# Changing a nanobody's loops against dynein light chain

The target was dynein light chain from Ascidiacea.

Target sequence: NQVKAEIKKKQVSGKLEKGILNIAKHAAKHCKTDKEKAEYIKGELDEEFGGPWNVIVGKKFGGVITHIPDHFIYFNIKAVFHLIYSTRNMKGVV

Starting nanobody, numbered sequentially along the chain: QVKLEESGGGLVQAGGSLRLSCAASERRLIFYDMAWFRQAPGAEREFVAVIDWDGDSTYYADSVKGRFTISRDNAKVTVYLQMNNLKREDTAVYFCAVAFGLLGDTGPESMEYWGQGTQVTVSS

Predicted complex (target, then binder):
Amino acid sequence: NQVKAEIKKKQVSGKLEKGILNIAKHAAKHCKTDKEKAEYIKGELDEEFGGPWNVIVGKKFGGVITHIPDHFIYFNIKAVFHLIYSTRNMKGVV
Amino acid sequence: QVKLEESGGGLVQAGGSLRLSCAASERRLIFYDMAWFRQAPGAEREFVAVIDWDGDSTYYADSVKGRFTISRDNAKVTVYLQMNNLKREDTAVYFCAVAFGLLGDTGPESMEYWGQGTQVTVSS
Repeated sequence: NQVKAEIKKKQVSGKLEKGILNIAKHAAKHCKTDKEKAEYIKGELDEEFGGPWNVIVGKKFGGVITHIPDHFIYFNIKAVFHLIYSTRNMKGVV
Repeated sequence: QVKLEESGGGLVQAGGSLRLSCAASERRLIFYDMAWFRQAPGAEREFVAVIDWDGDSTYYADSVKGRFTISRDNAKVTVYLQMNNLKREDTAVYFCAVAFGLLGDTGPESMEYWGQGTQVTVSS
């Protein structure tokens, strides 16, 4: 009944990691398509932590990305993989 | 900008019941764990109960176990505290609070947002 996230690789911790995982689990319960999940997750992350976030959700894909420190996580919920990262931290930019 | 508004406090006889509510102003708080704390006059703020973001896990201070029940309704972005068999020792200002990842660290310094508090007074 409760979905679990299996983390494959990350460079993220603390509040940000927990926020990402909670939002993704919510999307897994309430969104129908992978695109809907990605749109939902990105919107919530941009709002909560500042953007821009990049979110890829799917059952099968390859990817190579560059990210700023502490803004990367790759995990699956069941058979659905989530690649989530940021290349800029607008919330922390002065 | 985030506001947490407690309600439901008041005066009640020992052995009685009260139900506290805390409504959040922003929908994004559904992703936060939610907790109740209380503070008696002259005392430090103390943990009462916590419920995780999706409602699956709860944890209670020993002093309230079996008498208090925490719950949440994410459609209303609201956390509740059902308080039964109230004792004089339960007299305090009750605060709701939220943060990520509370089920492992319930210290008040871990909380990101706090409500204003609601008074609960238990008379003999």

All structures and binding effects described here were computed, not measured.

## CDR3 beside the target's Lys15 and Lys18

The first round changed the binder's Gly104 to Asp and Ser110 to Gly, at CDR3 positions that had no steady contact with the target. The variant was predicted to bind far more tightly than the start and became the working design. Asp104 formed a salt bridge with target Lys18, while Gly110 still made no lasting contact. The new charge pair was the likeliest cause, although neither change was tried alone.

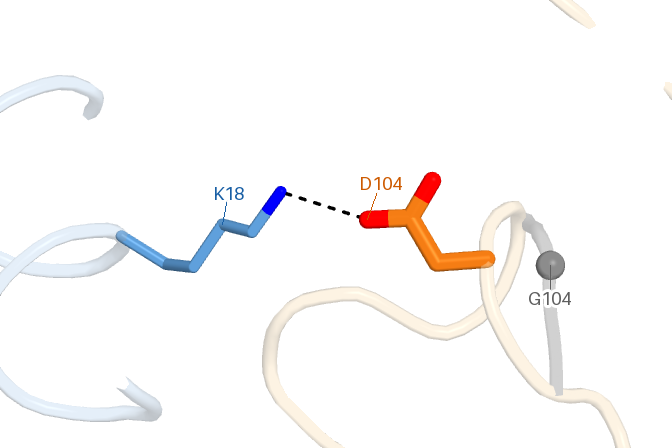
Gly104 to Asp beside target Lys18, with the old residue in gray, the new in orange and the target's in blue. The close-ups each come from a single predicted structure, whose polar contacts are dashed; the text follows the consensus of the predictions, so the two can differ.

Round two changed Ala99 to Gly and Phe100 to Pro. Ala99 had no regular partner, whereas Phe100 lay against target Lys15, Lys18, Gly19, Glu48 and Phe49. On this prediction, the pair would make binding much weaker, and it was dropped. The variant could not be placed reliably on the target. Proline probably could not fill the ring's space, and both changes may have altered the loop's shape.

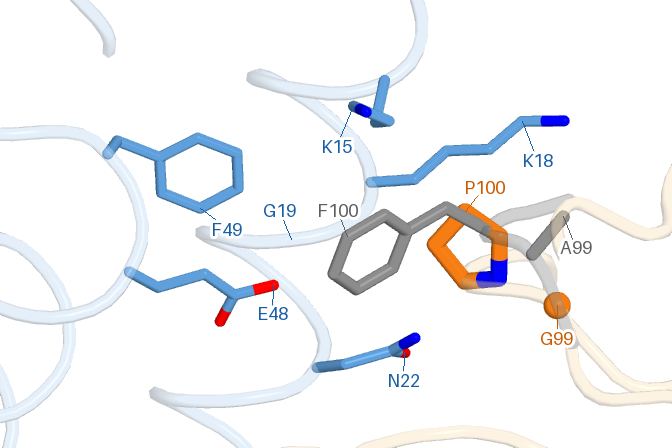
Phe100 to Pro and Ala99 to Gly, with target Lys15, Lys18, Gly19, Glu48 and Phe49.

## CDR1 around the target's Glu48

Round three changed Tyr32 to Arg in CDR1 and Asp56 to Asn in CDR2. Tyr32 had rested against target Glu48 and hydrogen-bonded to it, while Asp56 only grazed target Asn1 and Gln2. Computed affinity turned out far lower, so the working design stood. No trustworthy pose emerged. Arginine might seem a natural partner for glutamate, but it may have lacked the fit of the rigid ring.

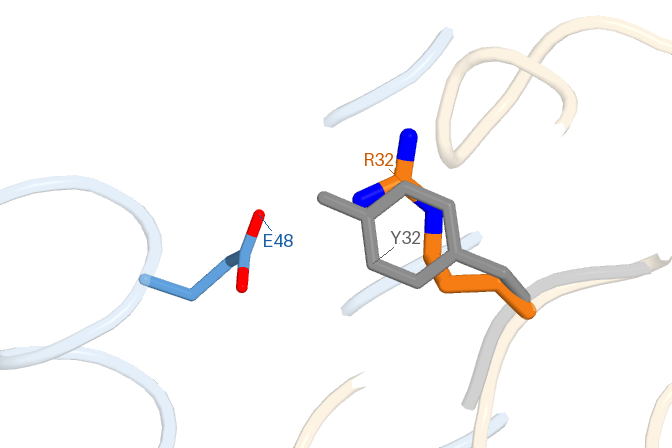
Tyr32 to Arg near target Glu48, with the variant laid onto the earlier design's pose.

Round four combined Tyr32 to Leu with Phe100 to Ala, replacing the hydrogen-bond donor to target Glu48 and the ring that lay by target Gly19 and Phe49. Should the binder carry both, its affinity would be expected to fall steeply, and neither was kept. The binding geometry was uncertain. Leucine has no hydroxyl to offer and alanine covers little surface, so either loss could have mattered.

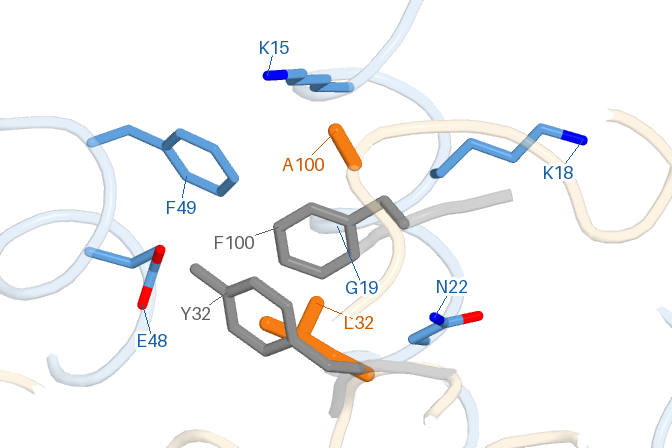
Phe100 to Ala and Tyr32 to Leu, laid onto the earlier pose, with target Lys15, Lys18, Glu48 and Phe49.

Round five changed Arg28 to His and Asp104 to Thr. Arg28 had lain along target Glu48 in a salt bridge, and Asp104 had paired with target Lys18. The predicted verdict on binding was strongly unfavorable, and the changes were discarded. There was no dependable complex to inspect, but threonine is neutral and histidine mostly so, which suggested that both charge pairs were lost.

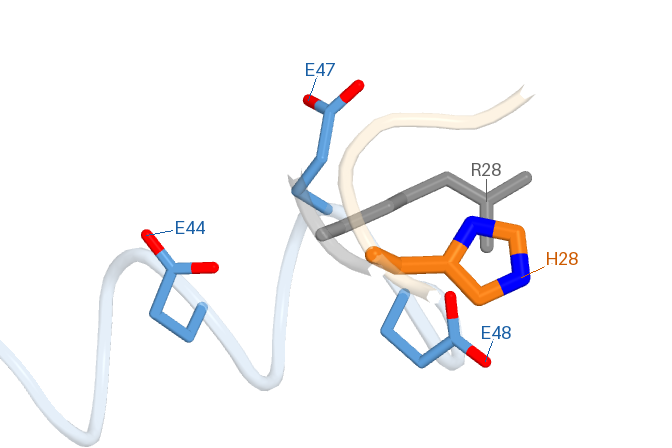
Arg28 to His, with target Glu44, Glu47 and Glu48.

## The far end of CDR3 and the target's Lys15

Round six changed Met111 to Ala and Glu112 to Asp. Met111 had no stable contact, and Glu112 formed a salt bridge with target Lys15. The binder was modelled as likely tighter than the working design and replaced it, carrying these changes along with Asp104 and Gly110.

Asp112 kept the salt bridge and also settled against target Lys15. Ala111 brushed the same lysine, and the binder's Gly110 gained a backbone hydrogen bond to it. The smaller side chains may have let the loop draw closer without giving up its negative charge, though their separate shares were unknown.

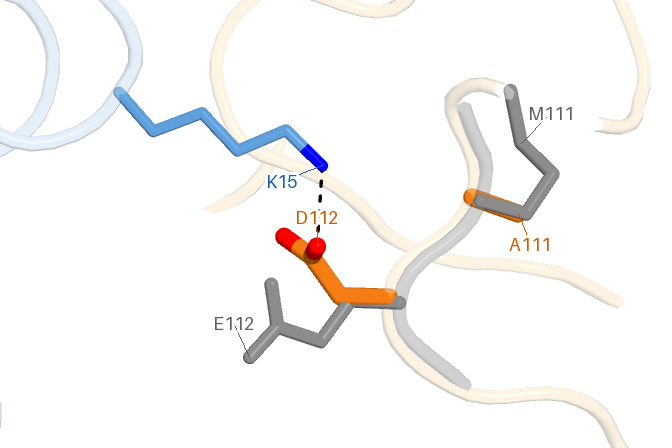
Glu112 to Asp and Met111 to Ala beside target Lys15.

Round seven changed Arg28 to Phe and Asp112 to Lys, replacing the salt-bridge partners of target Glu48 and Lys15, respectively. By this prediction, binding would be far weaker, so the working design was retained. The variant's position was unresolved. Phenylalanine cannot form a salt bridge, and a lysine at 112 would plausibly repel the target lysine that aspartate had attracted.

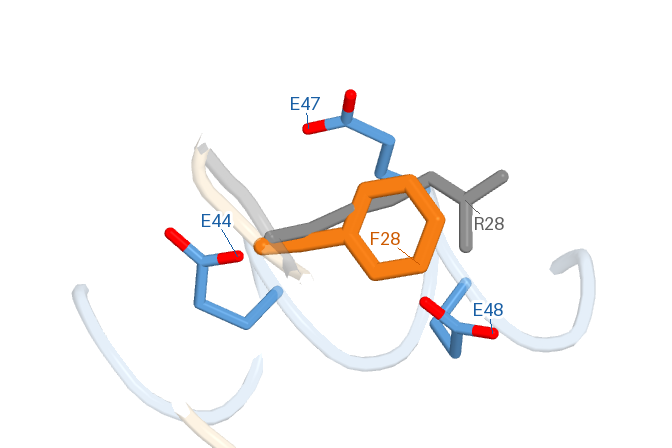
Arg28 to Phe, laid onto the earlier pose, with target Glu44, Glu47 and Glu48.

## CDR1 and CDR2 along the target's helices

Round eight changed Phe31 to Ser and Tyr32 to Asn. Phe31 had nestled among target Asn22, Ile23, His26, Tyr40 and Glu44, with a backbone hydrogen bond to Asn22, while Tyr32 held target Glu48. Predicted affinity came out much lower, and the pair was set aside. No convincing arrangement was found. Small polar side chains probably could not cover the surface buried by the neighboring rings.

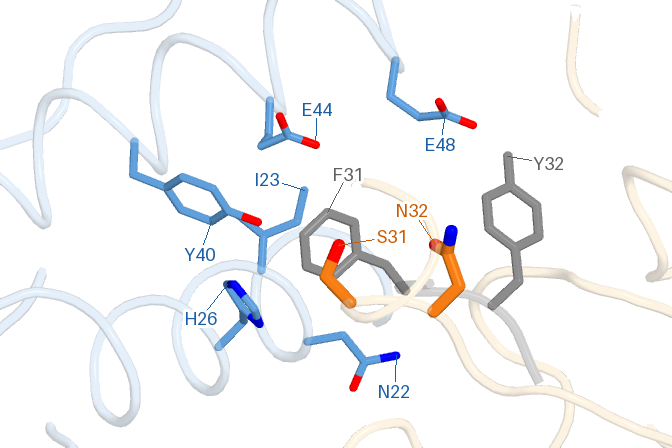
Phe31 to Ser and Tyr32 to Asn, with target Asn22, Ile23, His26, Tyr40, Glu44 and Glu48.

Round nine changed Arg28 to Tyr and Trp53 to Thr. Arg28 had paired with target Glu48, and Trp53 in CDR2 had covered target Asn22, Lys25 and His26, hydrogen-bonding to Asn22. Were the binder to carry these changes, its modelled affinity would drop sharply, so they were not adopted. The pose remained in doubt. Losing the charge, the broad indole ring or both could have been responsible.

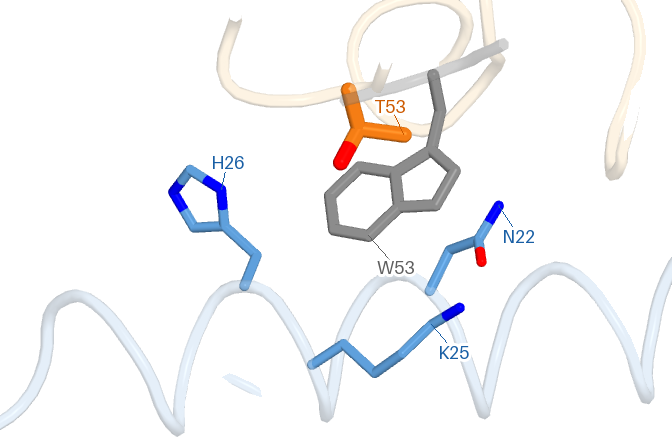
Trp53 to Thr, with target Asn22, Lys25 and His26.

Round ten changed Asp54 to Arg and Asp56 to Gly, both in CDR2. In the working design, Asp54 formed a salt bridge with target Lys29, and Asp56 by now leaned on target Asn1 and hydrogen-bonded to its backbone. The computed verdict was heavily unfavorable, and both aspartates stayed.

Arg54 found a hydrogen bond to the backbone of target Val3 but sat near the positive charge of target Lys25. Gly56 held no steady contact. The new bond apparently could not make up for the repulsion and the lost interactions.

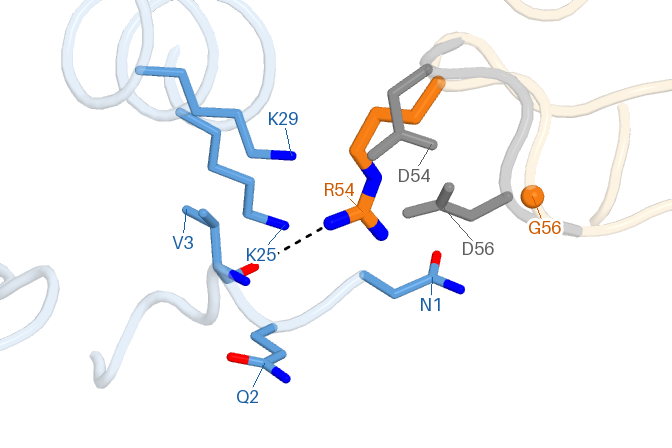
Asp54 to Arg and Asp56 to Gly, with target Asn1, Gln2, Val3, Lys25 and Lys29.

Round eleven changed Phe31 to Lys and Phe100 to Ile. The first ring had sat by target Ile23, His26 and Tyr40, the second by target Gly19 and Phe49. The binder was predicted to be far looser than the working design, which was kept. Its contacts could not be assigned with confidence. Lysine would bring a charge into a partly nonpolar site, and branched isoleucine may have been a poor substitute for a flat ring.

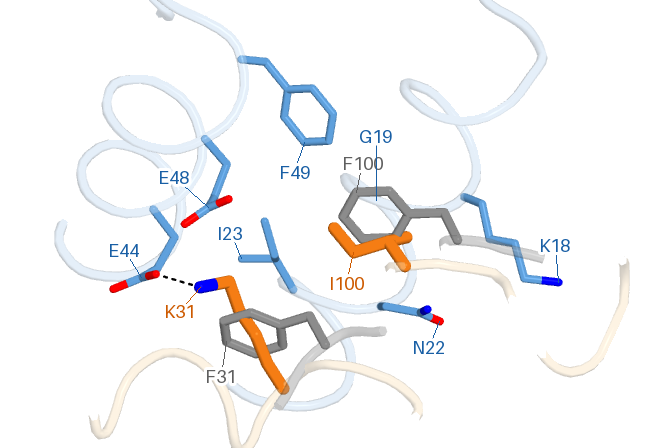
Phe100 to Ile and Phe31 to Lys, with target Lys18, Gly19, Asn22, Ile23, Glu44, Glu48 and Phe49.

## Charged and aromatic contacts across the loops

Round twelve changed Arg28 to His and Asp104 to Gly, removing the side chains that bridged to target Glu48 and Lys18. On this calculation, the changes would weaken binding greatly, and they went no further. Again no reliable pose appeared. Lost charge pairing was a plausible reason, but this round and round five both included His28, so neither isolated the worth of Asp104.

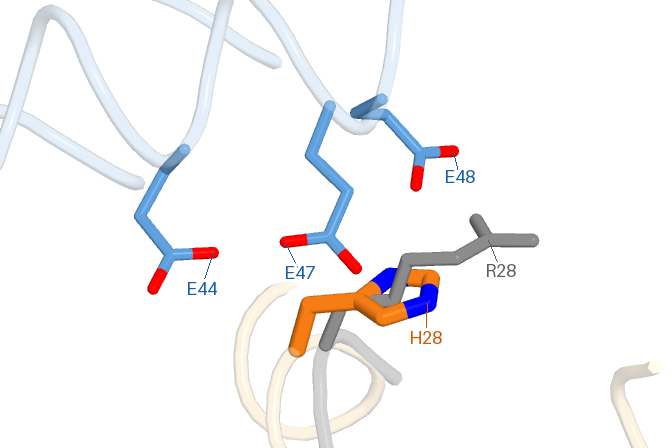
Arg28 to His beside target Glu44, Glu47 and Glu48.

Round thirteen changed Phe31 to Leu and Asp112 to Gln. Phe31 had reached from target Asn22, Ile23 and His26 across to Tyr40 and Glu44, and Asp112 had paired with target Lys15. Affinity was computed to be much lower, and the variant was rejected.

Leu31 kept the backbone hydrogen bond to target Asn22 but otherwise met only His26. Gln112 still touched target Lys15, without a salt bridge. This suggested that a smaller hydrophobic group, a neutral polar one, or both fell short even while staying in contact.

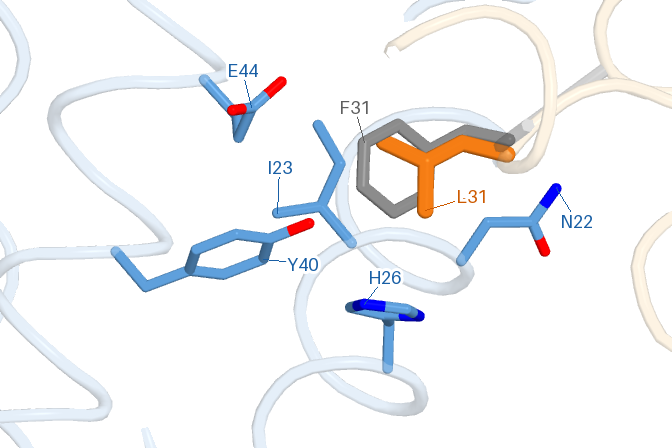
Phe31 to Leu, with target Asn22, Ile23, His26, Tyr40 and Glu44.

Round fourteen changed Asp54 to Arg and Asp112 to Lys, at the positions that bridged to target Lys29 and Lys15. Should the binder carry them, its predicted affinity would fall a long way, so the working design remained. The model gave no clear placement. Both changes put positive charge where target lysines had been close, making repulsion a reasonable explanation.

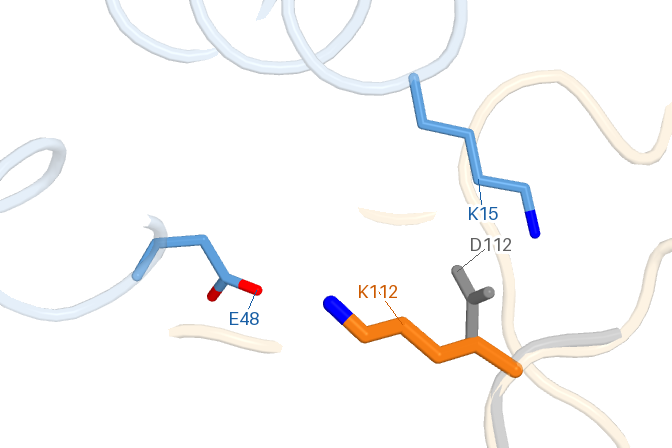
Asp112 to Lys, laid onto the earlier pose, with target Lys15 and Glu48.

Round fifteen changed Ile30 to His and Phe31 to Tyr. Ile30 had only skimmed target His26, while Phe31 filled the site lined by target Asn22, Ile23, His26, Tyr40 and Glu44. The modelled verdict on binding was very unfavorable, and neither change was carried forward.

His30 rested against target His26. Tyr31 kept the backbone bond to target Asn22, lay against Ile23, Glu44 and Glu48, and hydrogen-bonded to both glutamates, but no longer pressed against Asn22, His26 or Tyr40. Its hydroxyl may have drawn the ring out of its seat, or His30 may have displaced it.

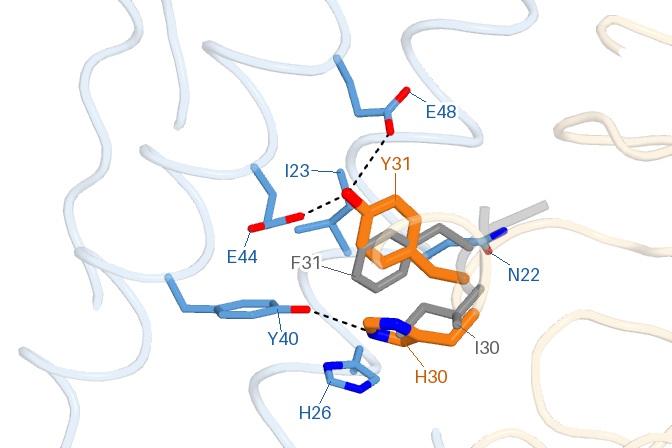
Phe31 to Tyr and Ile30 to His, with target Asn22, Ile23, His26, Tyr40, Glu44 and Glu48.

Round sixteen changed Arg28 to Tyr and Tyr32 to Arg, exchanging the residues that gave target Glu48 a salt bridge and a hydrogen bond. The binder was predicted to be looser than the working design, though by less than in the other setbacks, and was not kept.

Tyr28 lay against target Glu47 and Glu48, Arg32 took over the salt bridge, and the binder's Phe100 lost its contact with Glu48. The same chemical groups evidently fitted less well with their positions exchanged.

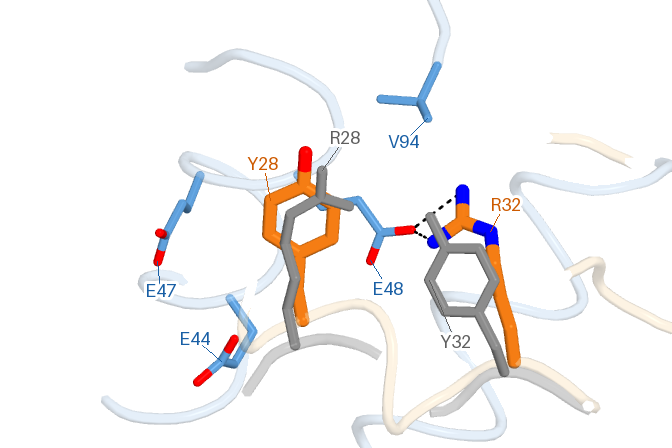
Arg28 to Tyr and Tyr32 to Arg, with target Glu44, Glu47, Glu48 and Val94.

## The whole interface

The best design came from round six and carried Gly104 to Asp, Ser110 to Gly, Met111 to Ala and Glu112 to Asp. It was predicted to bind far better than the start, with moderate confidence in its modelled interface.

Final sequence: QVKLEESGGGLVQAGGSLRLSCAASERRLIFYDMAWFRQAPGAEREFVAVIDWDGDSTYYADSVKGRFTISRDNAKVTVYLQMNNLKREDTAVYFCAVAFGLLDDTGPEGADYWGQGTQVTVSS

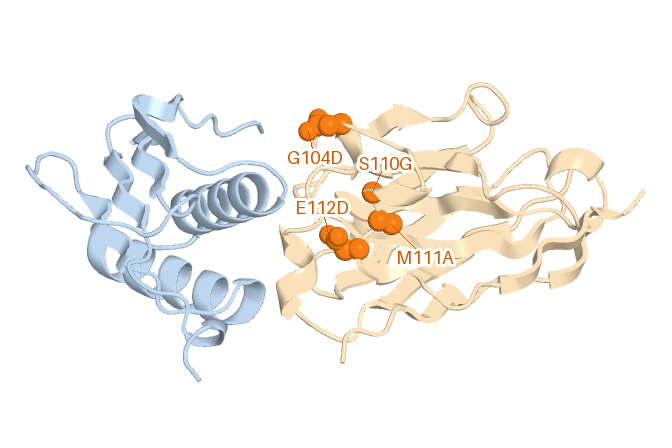
The final complex, with the target in pale blue, the binder in pale orange and side chains that differ from the start as orange spheres.

The predictions favored a binder with aromatic side chains against the target's helices: Phe31 by target Ile23, His26 and Tyr40, Trp53 by target Asn22 and Lys25, and Phe100 by target Gly19 and Phe49. Target Glu48 was best served by a positive Arg28 and a hydrogen-bonding Tyr32. The predictions also favored acids facing the target's lysines, with Asp54 at Lys29, Asp104 at Lys18 and Asp112 at Lys15, alongside small residues at 110 and 111 and Asp56 near the target's first residue.

Because changes came in pairs, these preferences for single positions remained inferences. The predictions argued against shrinking the aromatic side chains, neutralizing or reversing the paired charges, and trading the fit of Phe31 for extra hydrogen bonds.